Design review of a nanobody against a DjlA N-terminal domain-containing protein

The starting design is a 116-residue nanobody (VHH) that sits with all three CDR loops against a mostly helical surface of its target, a co-chaperone DjlA N-terminal domain-containing protein from Alphaproteobacteria. All structures and binding outcomes described here are computed, not measured.

Target sequence: MATHHDSLIAIMVLVSAADNDIADQELKKMADVVRSWPVFNTFDIETLPETARRIATALEGEDGLEVLFGDMQSALSSQLCETGYALACEMAAADGVLTDEEMQVLELVRHRLNIDRLIAAGIERGARARYAVA

Starting design: EVQLVESGGGLVQAGGSLRLSCAASGSIRNVIKVGWYRQAPGKQRVVVASILDLTLLEYSNSVKGRFTISRDNAKNTVYLQMNSLKPEDTAVYYCWLFKLYSGRYWGQGTQVTVSS

Modelled complex:
């Protein structure tokens, strides 16, 4: 079972869910990331909508956050936790506007994945630099 | 949908203490953040204290060391113990929580008045 892919997708779902339900434009953003990031090279992108919706439904459950993060912590190495945080920042930065809700979800992800504050700051800055316009 | 009801506000002398309670109509285990904001007359709501996830406590500098936030998940209740109260703590105190997919919920507020 390719649980590291599911965990990384779950991080993106979590950021998308900060605003509301997973909309088509949120799925499009996820698909763009999945197509371009090497960590997804072996992932079947045709299963992305099903995978994302399954995860979103699980988050609505009584202990959805606890179960989700427990699964992530068991599936992700420390290096992939940093990759996961980078994905979260990418999803939040893509619109150019960071909502208060998105900031709180990023804080939760950083805490649960035990990302060192200095490392997290570097990742956040990198995402901001990617979307700068001249 | 979650409803929040605050209680425990009132009039107290400077140096005194109050304990605010915020009862939620549903489980607070699966929320991103819970906390307390306050709004003094003519000012915007500002954060007082919050709990991120289950255990990460944050306090504004003006209340650190005097106020303590806590939660009781079995009773779906959030508390704010306020000690060493000052006249500048006078405000309406609002309980709030952030729940994924649902957004932010606010209580009706409870008045705290600190006399000198």
């Amino acid at each position: 079972m390719a649980t590291h892919h599911d965990s990384l997708i779950a991080i993106m779902v979590l950021v998308s869910a900060a605003d509301n339900d997973i909309a088509d434009q949120e799925l499009k953003k996820m698909a763009d990331v999945v197509r371009s990031w090497p960590v997804f090279n072996t992932f079947d992108i045709e299963t992305l909508p099903e995978t994302a919706r399954r995860i979103a439904t699980a988050l609505e459950g009584e202990d959805g956050l606890e179960v989700l993060f427990g699964d992530m912590q068991s599936a992700l190495s420390s290096q992939l936790c940093e990759t996961g945080y980078a994905l979260a920042c990418e999803m939040a930065a893509a619109d150019g506007v960071l909502t208060d809700e998105e900031m709180q979800v990023l804080e939760l992800v950083r805490h649960r994945l035990n990302i060192d504050r200095l490392i997290a700051a570097g990742i956040e800055r990198g995402a901001r630099a990617r979307y700068a316009v001249a | 949908e979650v409803q929040l009801v605050e209680s425990g506000g009132g009039l107290v002398q400077a140096g005194g203490s109050l304990r605010l309670s915020c009862a939620a109509s549903g489980s607070i285990r699966n929320v991103i953040k819970v906390g307390w904001y306050r709004q003094a007359p003519g000012k915007q709501r500002v954060v007082v204290a919050s709990i991120l996830d289950l255990t990460l406590l944050e306090y504004s500098n003006s209340v650190k060391g005097r106020f303590t936030i806590s939660r009781d998940n079995a009773k779906n209740t959030v508390y704010l113990q306020m000690n060493s109260l000052k006249p500048e703590d006078t405000a309406v105190y609002y309980c709030w929580l952030f729940k994924l997919y649902s957004g932010r919920y606010w209580g009706q507020g409870t008045q705290v008045t600190v006399s000198s």

Numbering runs sequentially along each chain and follows no antibody scheme. In the binder's CDR1, Ser27 hydrogen-bonds to target Glu62, Arg29 pairs with target Asp63, and Asn30 hydrogen-bonds to the target backbone at Leu59, Gly61 and Leu65. Binder Ile32 rests against target Leu65, Gln104 and Leu108, and binder Lys33 forms a salt bridge with target Glu107. In CDR2, Leu52, Asp53 and Leu56 lie along the target helix bearing Glu107, Leu108, His111 and Arg112. In CDR3, Phe98, Leu100 and Tyr101 cover a patch that includes target Leu14, Ala17, Ala18 and Leu59, while binder Arg104 pairs with target Asp100. Each trial makes one replacement in the working design, meaning the best design so far, and is judged against it.

Trial 1. Per the model, V31F probably lowers affinity for the target. Binder Val31, in CDR1, only grazes target Leu65, and the phenylalanine finds no lasting contact with the target. So small a change in contacts does not explain the loss, though a bulky ring may be hard to accommodate between binder Asn30 and Ile32, which both engage the target. Val31 stays.

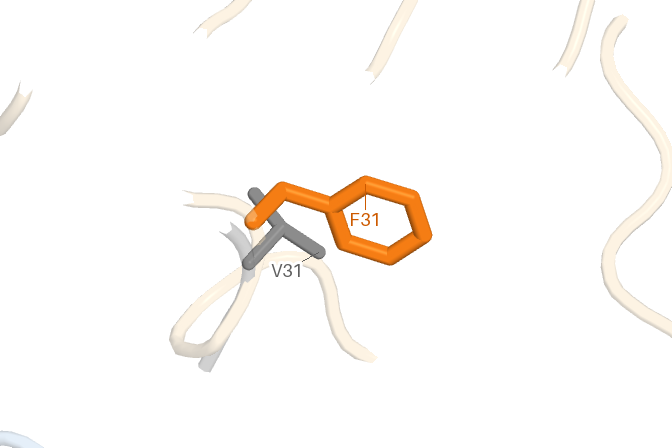
Close-up of V31F, with the old side chain in gray and the new one in orange; target residues are blue in the close-ups, but none is near enough to be drawn here. Only one of the repeated predictions is pictured each time, with dashes for its possible hydrogen bonds; the text counts only contacts that most of the models share.

Trial 2. If we introduce L56F, what we expect to see is about the same binding. Binder Leu56, in CDR2, lies against target His111, and the phenylalanine does likewise. Either an aliphatic or an aromatic side chain can cover a histidine ring, and the larger one appears to add nothing here. The working design keeps its leucine.

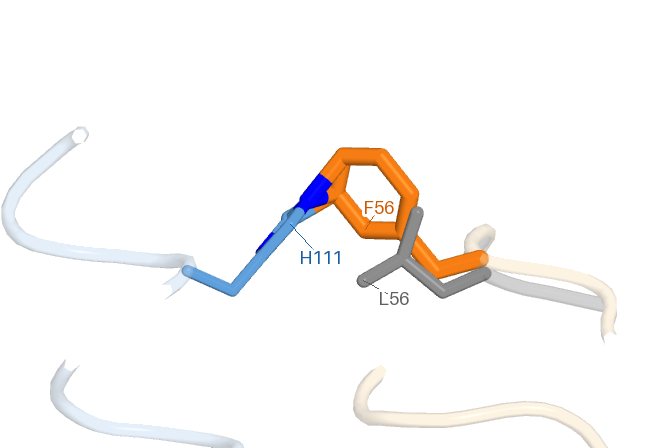
Close-up of L56F with target His111.

Trial 3. Versus the working design, N30F is predicted to bind about equally well. Binder Asn30 hydrogen-bonds to the backbone of target Leu59, Gly61 and Leu65 and leans on target Glu62 and Leu65. Phenylalanine gives up those bonds and settles against the two leucines. Elsewhere, binder Arg29 gains a hydrogen bond to the backbone of target Gly61, and binder Leu52 loses touch with target Leu108. Nonpolar packing and the new bond plausibly make up for what is lost, but with no net gain, Asn30 stays.

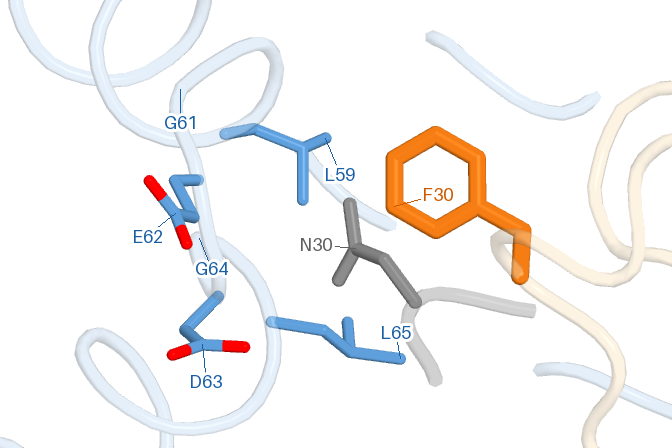
Close-up of N30F with target Leu59, Gly61, Glu62, Asp63, Gly64 and Leu65.

Trial 4. Per the model, V31S probably leaves recognition of the target intact. Serine, like valine, only brushes target Leu65, and a new hydrogen bond from binder Lys33 to target Gln104 brings no clear benefit. Taken with V31F, this suggests that size matters more than polarity at binder position 31. The replacement is not carried forward.

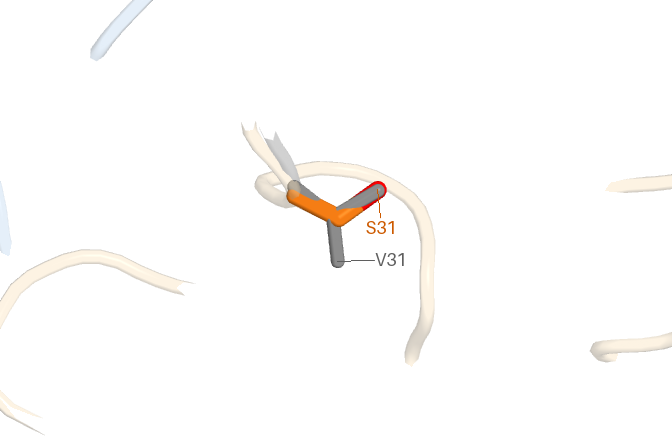
Close-up of V31S, with no target residue near enough to be drawn.

Trial 5. With I32L in place, the binder is predicted to underperform the working design. Binder Ile32 spans two target helices, touching Leu65 on one and Gln104 and Leu108 on the other, whereas leucine reaches only Leu108. Other contacts go too: binder Asn30 no longer rests on target Leu65, binder Lys33 loses its salt bridge to target Glu107, and binder Phe98 leaves target Gln104. Binder Arg29 does gain contact with target Glu62. Since the two side chains are isomers, the likely cause is shape, with isoleucine's branch near the backbone fitting better. Ile32 stays.

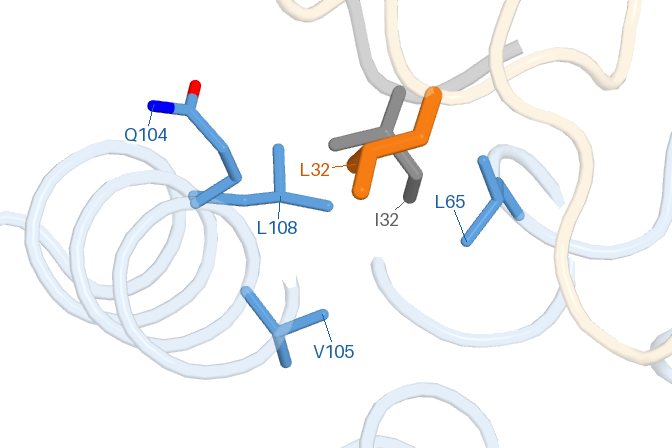
Close-up of I32L with target Leu65, Gln104, Val105 and Leu108.

Trial 6. Per the model, I32F probably lowers affinity for the target sharply. Where isoleucine fits against target Leu65, Gln104 and Leu108, the phenylalanine variant cannot be placed on the target with any confidence, so there are no new contacts to interpret. A reasonable inference is that a site already sensitive to branching cannot take a large, rigid ring. The working design is unchanged.

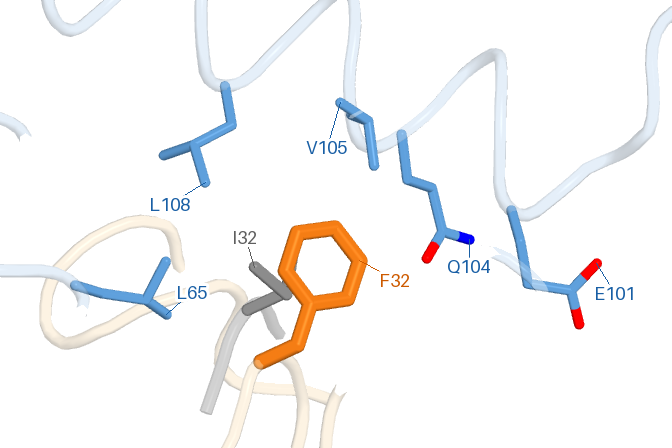
Close-up of I32F with target Leu65, Glu101, Gln104, Val105 and Leu108.

Trial 7. If we introduce K33T, what we expect to see is tighter binding. Binder Lys33, in CDR1, lies across target Gln104 and forms a salt bridge with target Glu107. Threonine drops the salt bridge and hydrogen-bonds to that glutamine, which binder Leu52 now touches as well. Exposed salt bridges often contribute little, and a short side chain has less freedom to lose on binding, so threonine may allow a neater fit against this helix. K33T joins the working design.

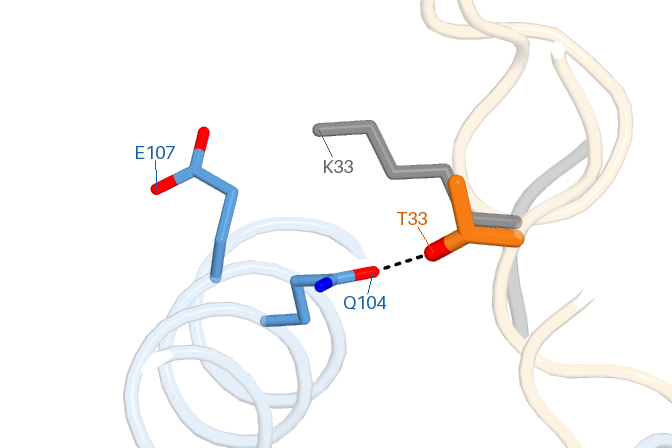
Close-up of K33T with target Gln104 and Glu107.

Trial 8. Versus the working design, G103K binds about equally well in the model. Binder Gly103, in CDR3, makes only glancing contact with target Asn20, and the lysine finds no consistent partner, presumably because it faces solvent. Binder Leu52 again loses contact with target Leu108 at no evident cost. Gly103 stays.

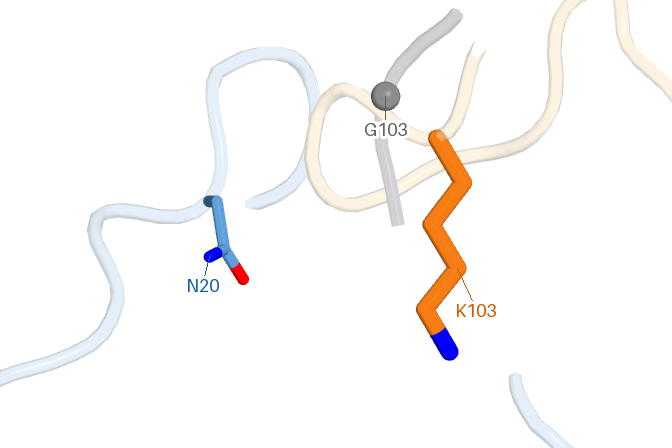
Close-up of G103K with target Asn20.

Trial 9. Per the model, Y101L probably enhances recognition of the target. In the working design, CDR3 residue Tyr101 lies against target Ala17, Ile22, Ala56 and Glu60, and its backbone hydrogen-bonds to that of Ala17. Leucine keeps this bond and the contacts with target Ala17 and Glu60, while exchanging Ile22 and Ala56 for Asp21 and Leu59. Binder Leu100 also gains target Ala18, although binder Ile32 loses target Leu108. The smaller side chain may let CDR3 sit more snugly on the nonpolar patch around target Ala17, Ala18 and Leu59. Y101L is carried forward alongside K33T.

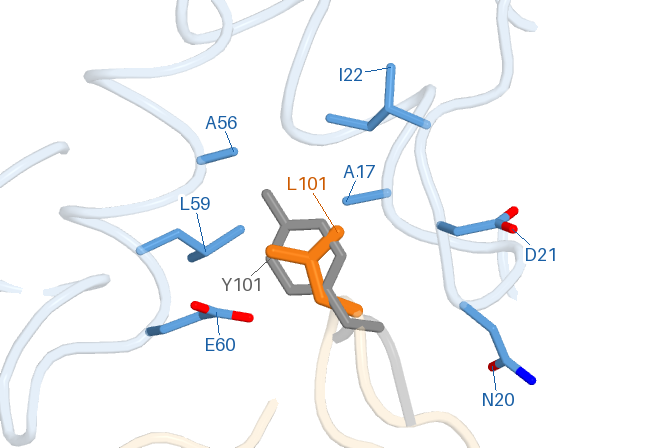
Close-up of Y101L with target Ala17, Asn20, Asp21, Ile22, Ala56, Leu59 and Glu60.

Trial 10. With D53E in place, the binder is predicted to fall far short of the working design. Binder Asp53, in CDR2, touches target Leu108 and forms a salt bridge with target Arg112, close to the like charge of target Glu66. Glutamate keeps both favorable contacts and is no longer close to that charge, while over in CDR3, binder Leu101 loses target Leu59. These changes do not account for so large a drop, though the longer side chain may push the binder slightly out of position. Asp53 stays.

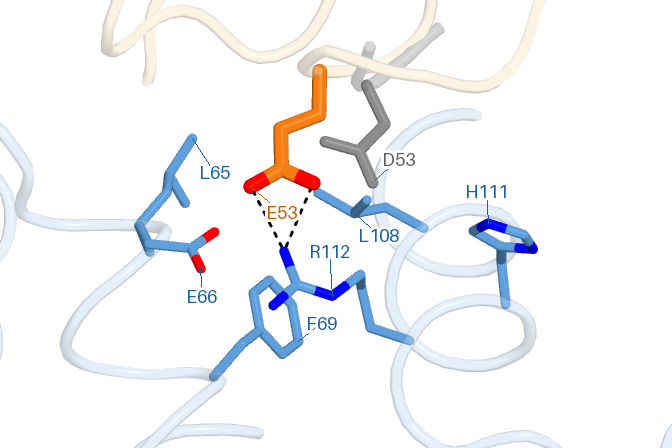
Close-up of D53E with target Leu65, Glu66, Phe69, Leu108, His111 and Arg112.

Trial 11. Per the model, R104N probably boosts affinity for the target. Binder Arg104, in CDR3, forms salt bridges with target Asp100 and Glu101. Asparagine instead hydrogen-bonds to target Glu101, and binder Phe98 loses contact with target Val105. The contacts alone would not suggest a gain. As at binder position 33, a short neutral side chain may cost less to immobilize and strip of water than a long charged one. R104N joins K33T and Y101L in the working design.

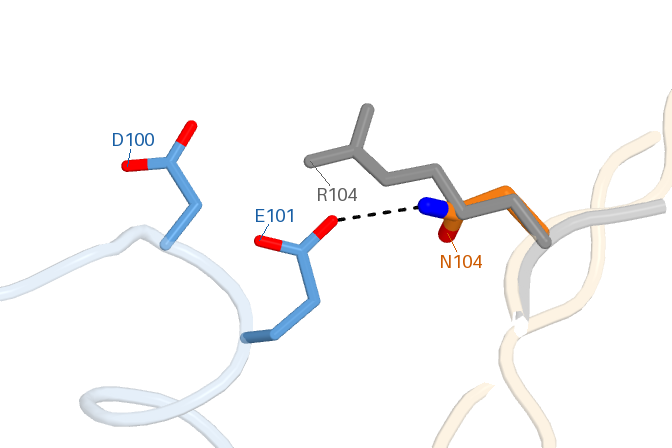
Close-up of R104N with target Asp100 and Glu101.

Trial 12. If we introduce L101R, what we expect to see is looser binding. Binder Leu101 rests against target Ala17, Asp21, Leu59 and Glu60. Arginine keeps the backbone bond and packing at target Ala17 and forms salt bridges with both acidic residues, but gives up target Leu59. Binder Ile32 also regains target Leu108. The new charge pairs apparently do not repay the lost packing and the cost of desolvating arginine. With leucine ahead of both tyrosine and arginine, this site seems to suit a compact nonpolar group, and Leu101 stays.

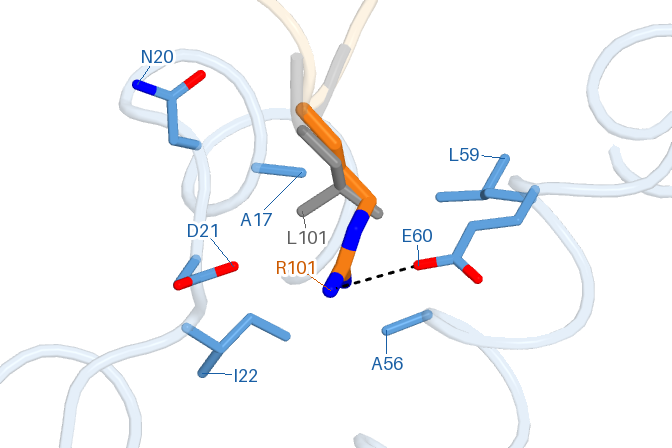
Close-up of L101R with target Ala17, Asn20, Asp21, Ile22, Ala56, Leu59 and Glu60.

Trial 13. Versus the working design, N30H is predicted to bind worse. Binder Asn30 now hydrogen-bonds to the backbone of target Leu59, Gly61, Gly64 and Leu65 and also leans on Leu65. Histidine trades all of this for a hydrogen bond and packing with target Asp63. Binder Ile32 loses target Leu65, while binder Phe98 recovers target Val105. Ring size alone is an unlikely cause, because phenylalanine is tolerated here in the starting design. More probably the position needs to engage target Leu59 and Leu65, by either hydrogen bonds or packing, and histidine does neither. Asn30 stays.

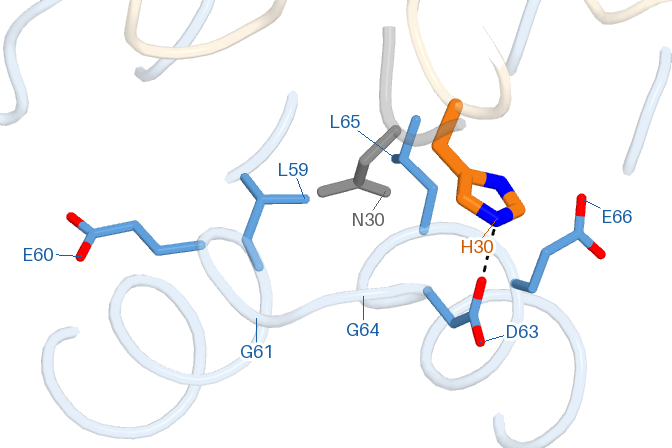
Close-up of N30H with target Leu59, Glu60, Gly61, Asp63, Gly64, Leu65 and Glu66.

Trial 14. Per the model, S102T probably leaves recognition of the target much as it is. Binder Ser102, in CDR3, only skims target Asn20, and threonine does no more. The added methyl group seems to find nothing to cover at this edge of the interface, and the working design keeps serine.

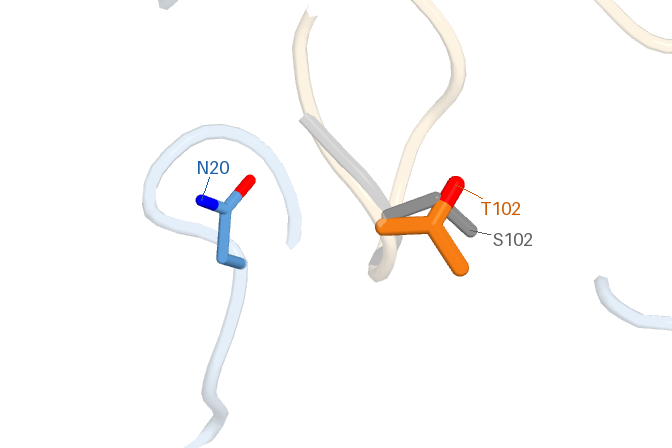
Close-up of S102T with target Asn20.

Trial 15. With W96T in place, the modelled binder appears to roughly match the working design. Binder Trp96, at the base of CDR3, makes marginal contact with target Gln104, and threonine has no persistent contact with the target. That so large a side chain can go with little effect suggests it contributes little to the interface. The replacement is not carried forward.

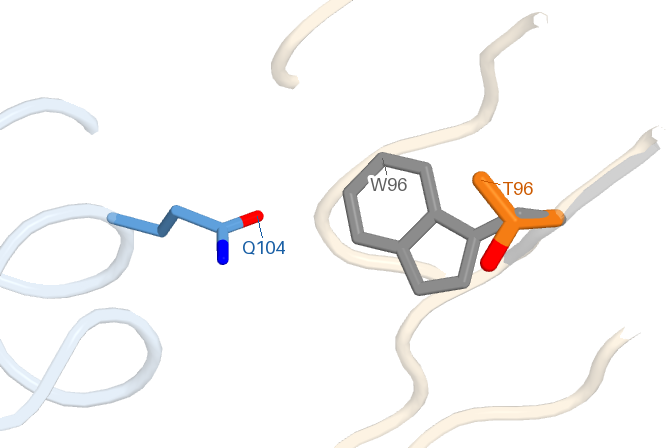
Close-up of W96T with target Gln104.

The best design overall carries K33T, Y101L and R104N. It is predicted to bind far better than the starting design, and its interface is modelled with confidence.

Final design: EVQLVESGGGLVQAGGSLRLSCAASGSIRNVITVGWYRQAPGKQRVVVASILDLTLLEYSNSVKGRFTISRDNAKNTVYLQMNSLKPEDTAVYYCWLFKLLSGNYWGQGTQVTVSS

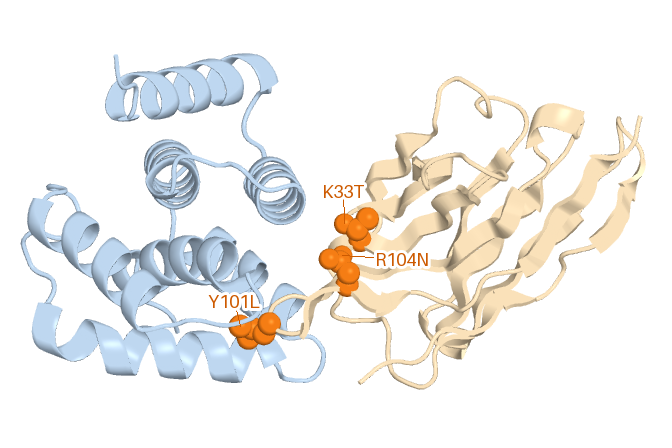
The whole final complex, with the target in pale blue, the binder in pale orange and the side chains that differ from the start as orange spheres.

Against this target, the predictions favor well-fitted nonpolar side chains bordered by short polar ones. Binder Phe98, Leu100 and Leu101 cover the patch around target Ala17, Ala18 and Leu59, with leucine preferred at binder position 101. In CDR1, Ile32 supplies the shape that fits target Leu65 and Gln104, and binder position 30 appears to need a residue that engages target Leu59 and Leu65, as asparagine and phenylalanine do. Binder Thr33 and Asn104, which hydrogen-bond to target Gln104 and Glu101 respectively, are favored over the long basic residues they replace. In CDR2, Asp53 is strongly preferred to glutamate as the partner for target Arg112, and either leucine or phenylalanine serves at binder position 56. Binder Arg29, Leu52, Phe98 and Leu100 are never replaced, so the case for them rests on their contacts alone.

The predictions argue against leucine and especially phenylalanine at binder position 32, glutamate at 53, histidine at 30, phenylalanine at 31 and arginine at 101, and they show no gain from the replacements tried at 96, 102 and 103. Although the site is rich in acidic residues, they favor a close fit over extra salt bridges from long, positively charged side chains.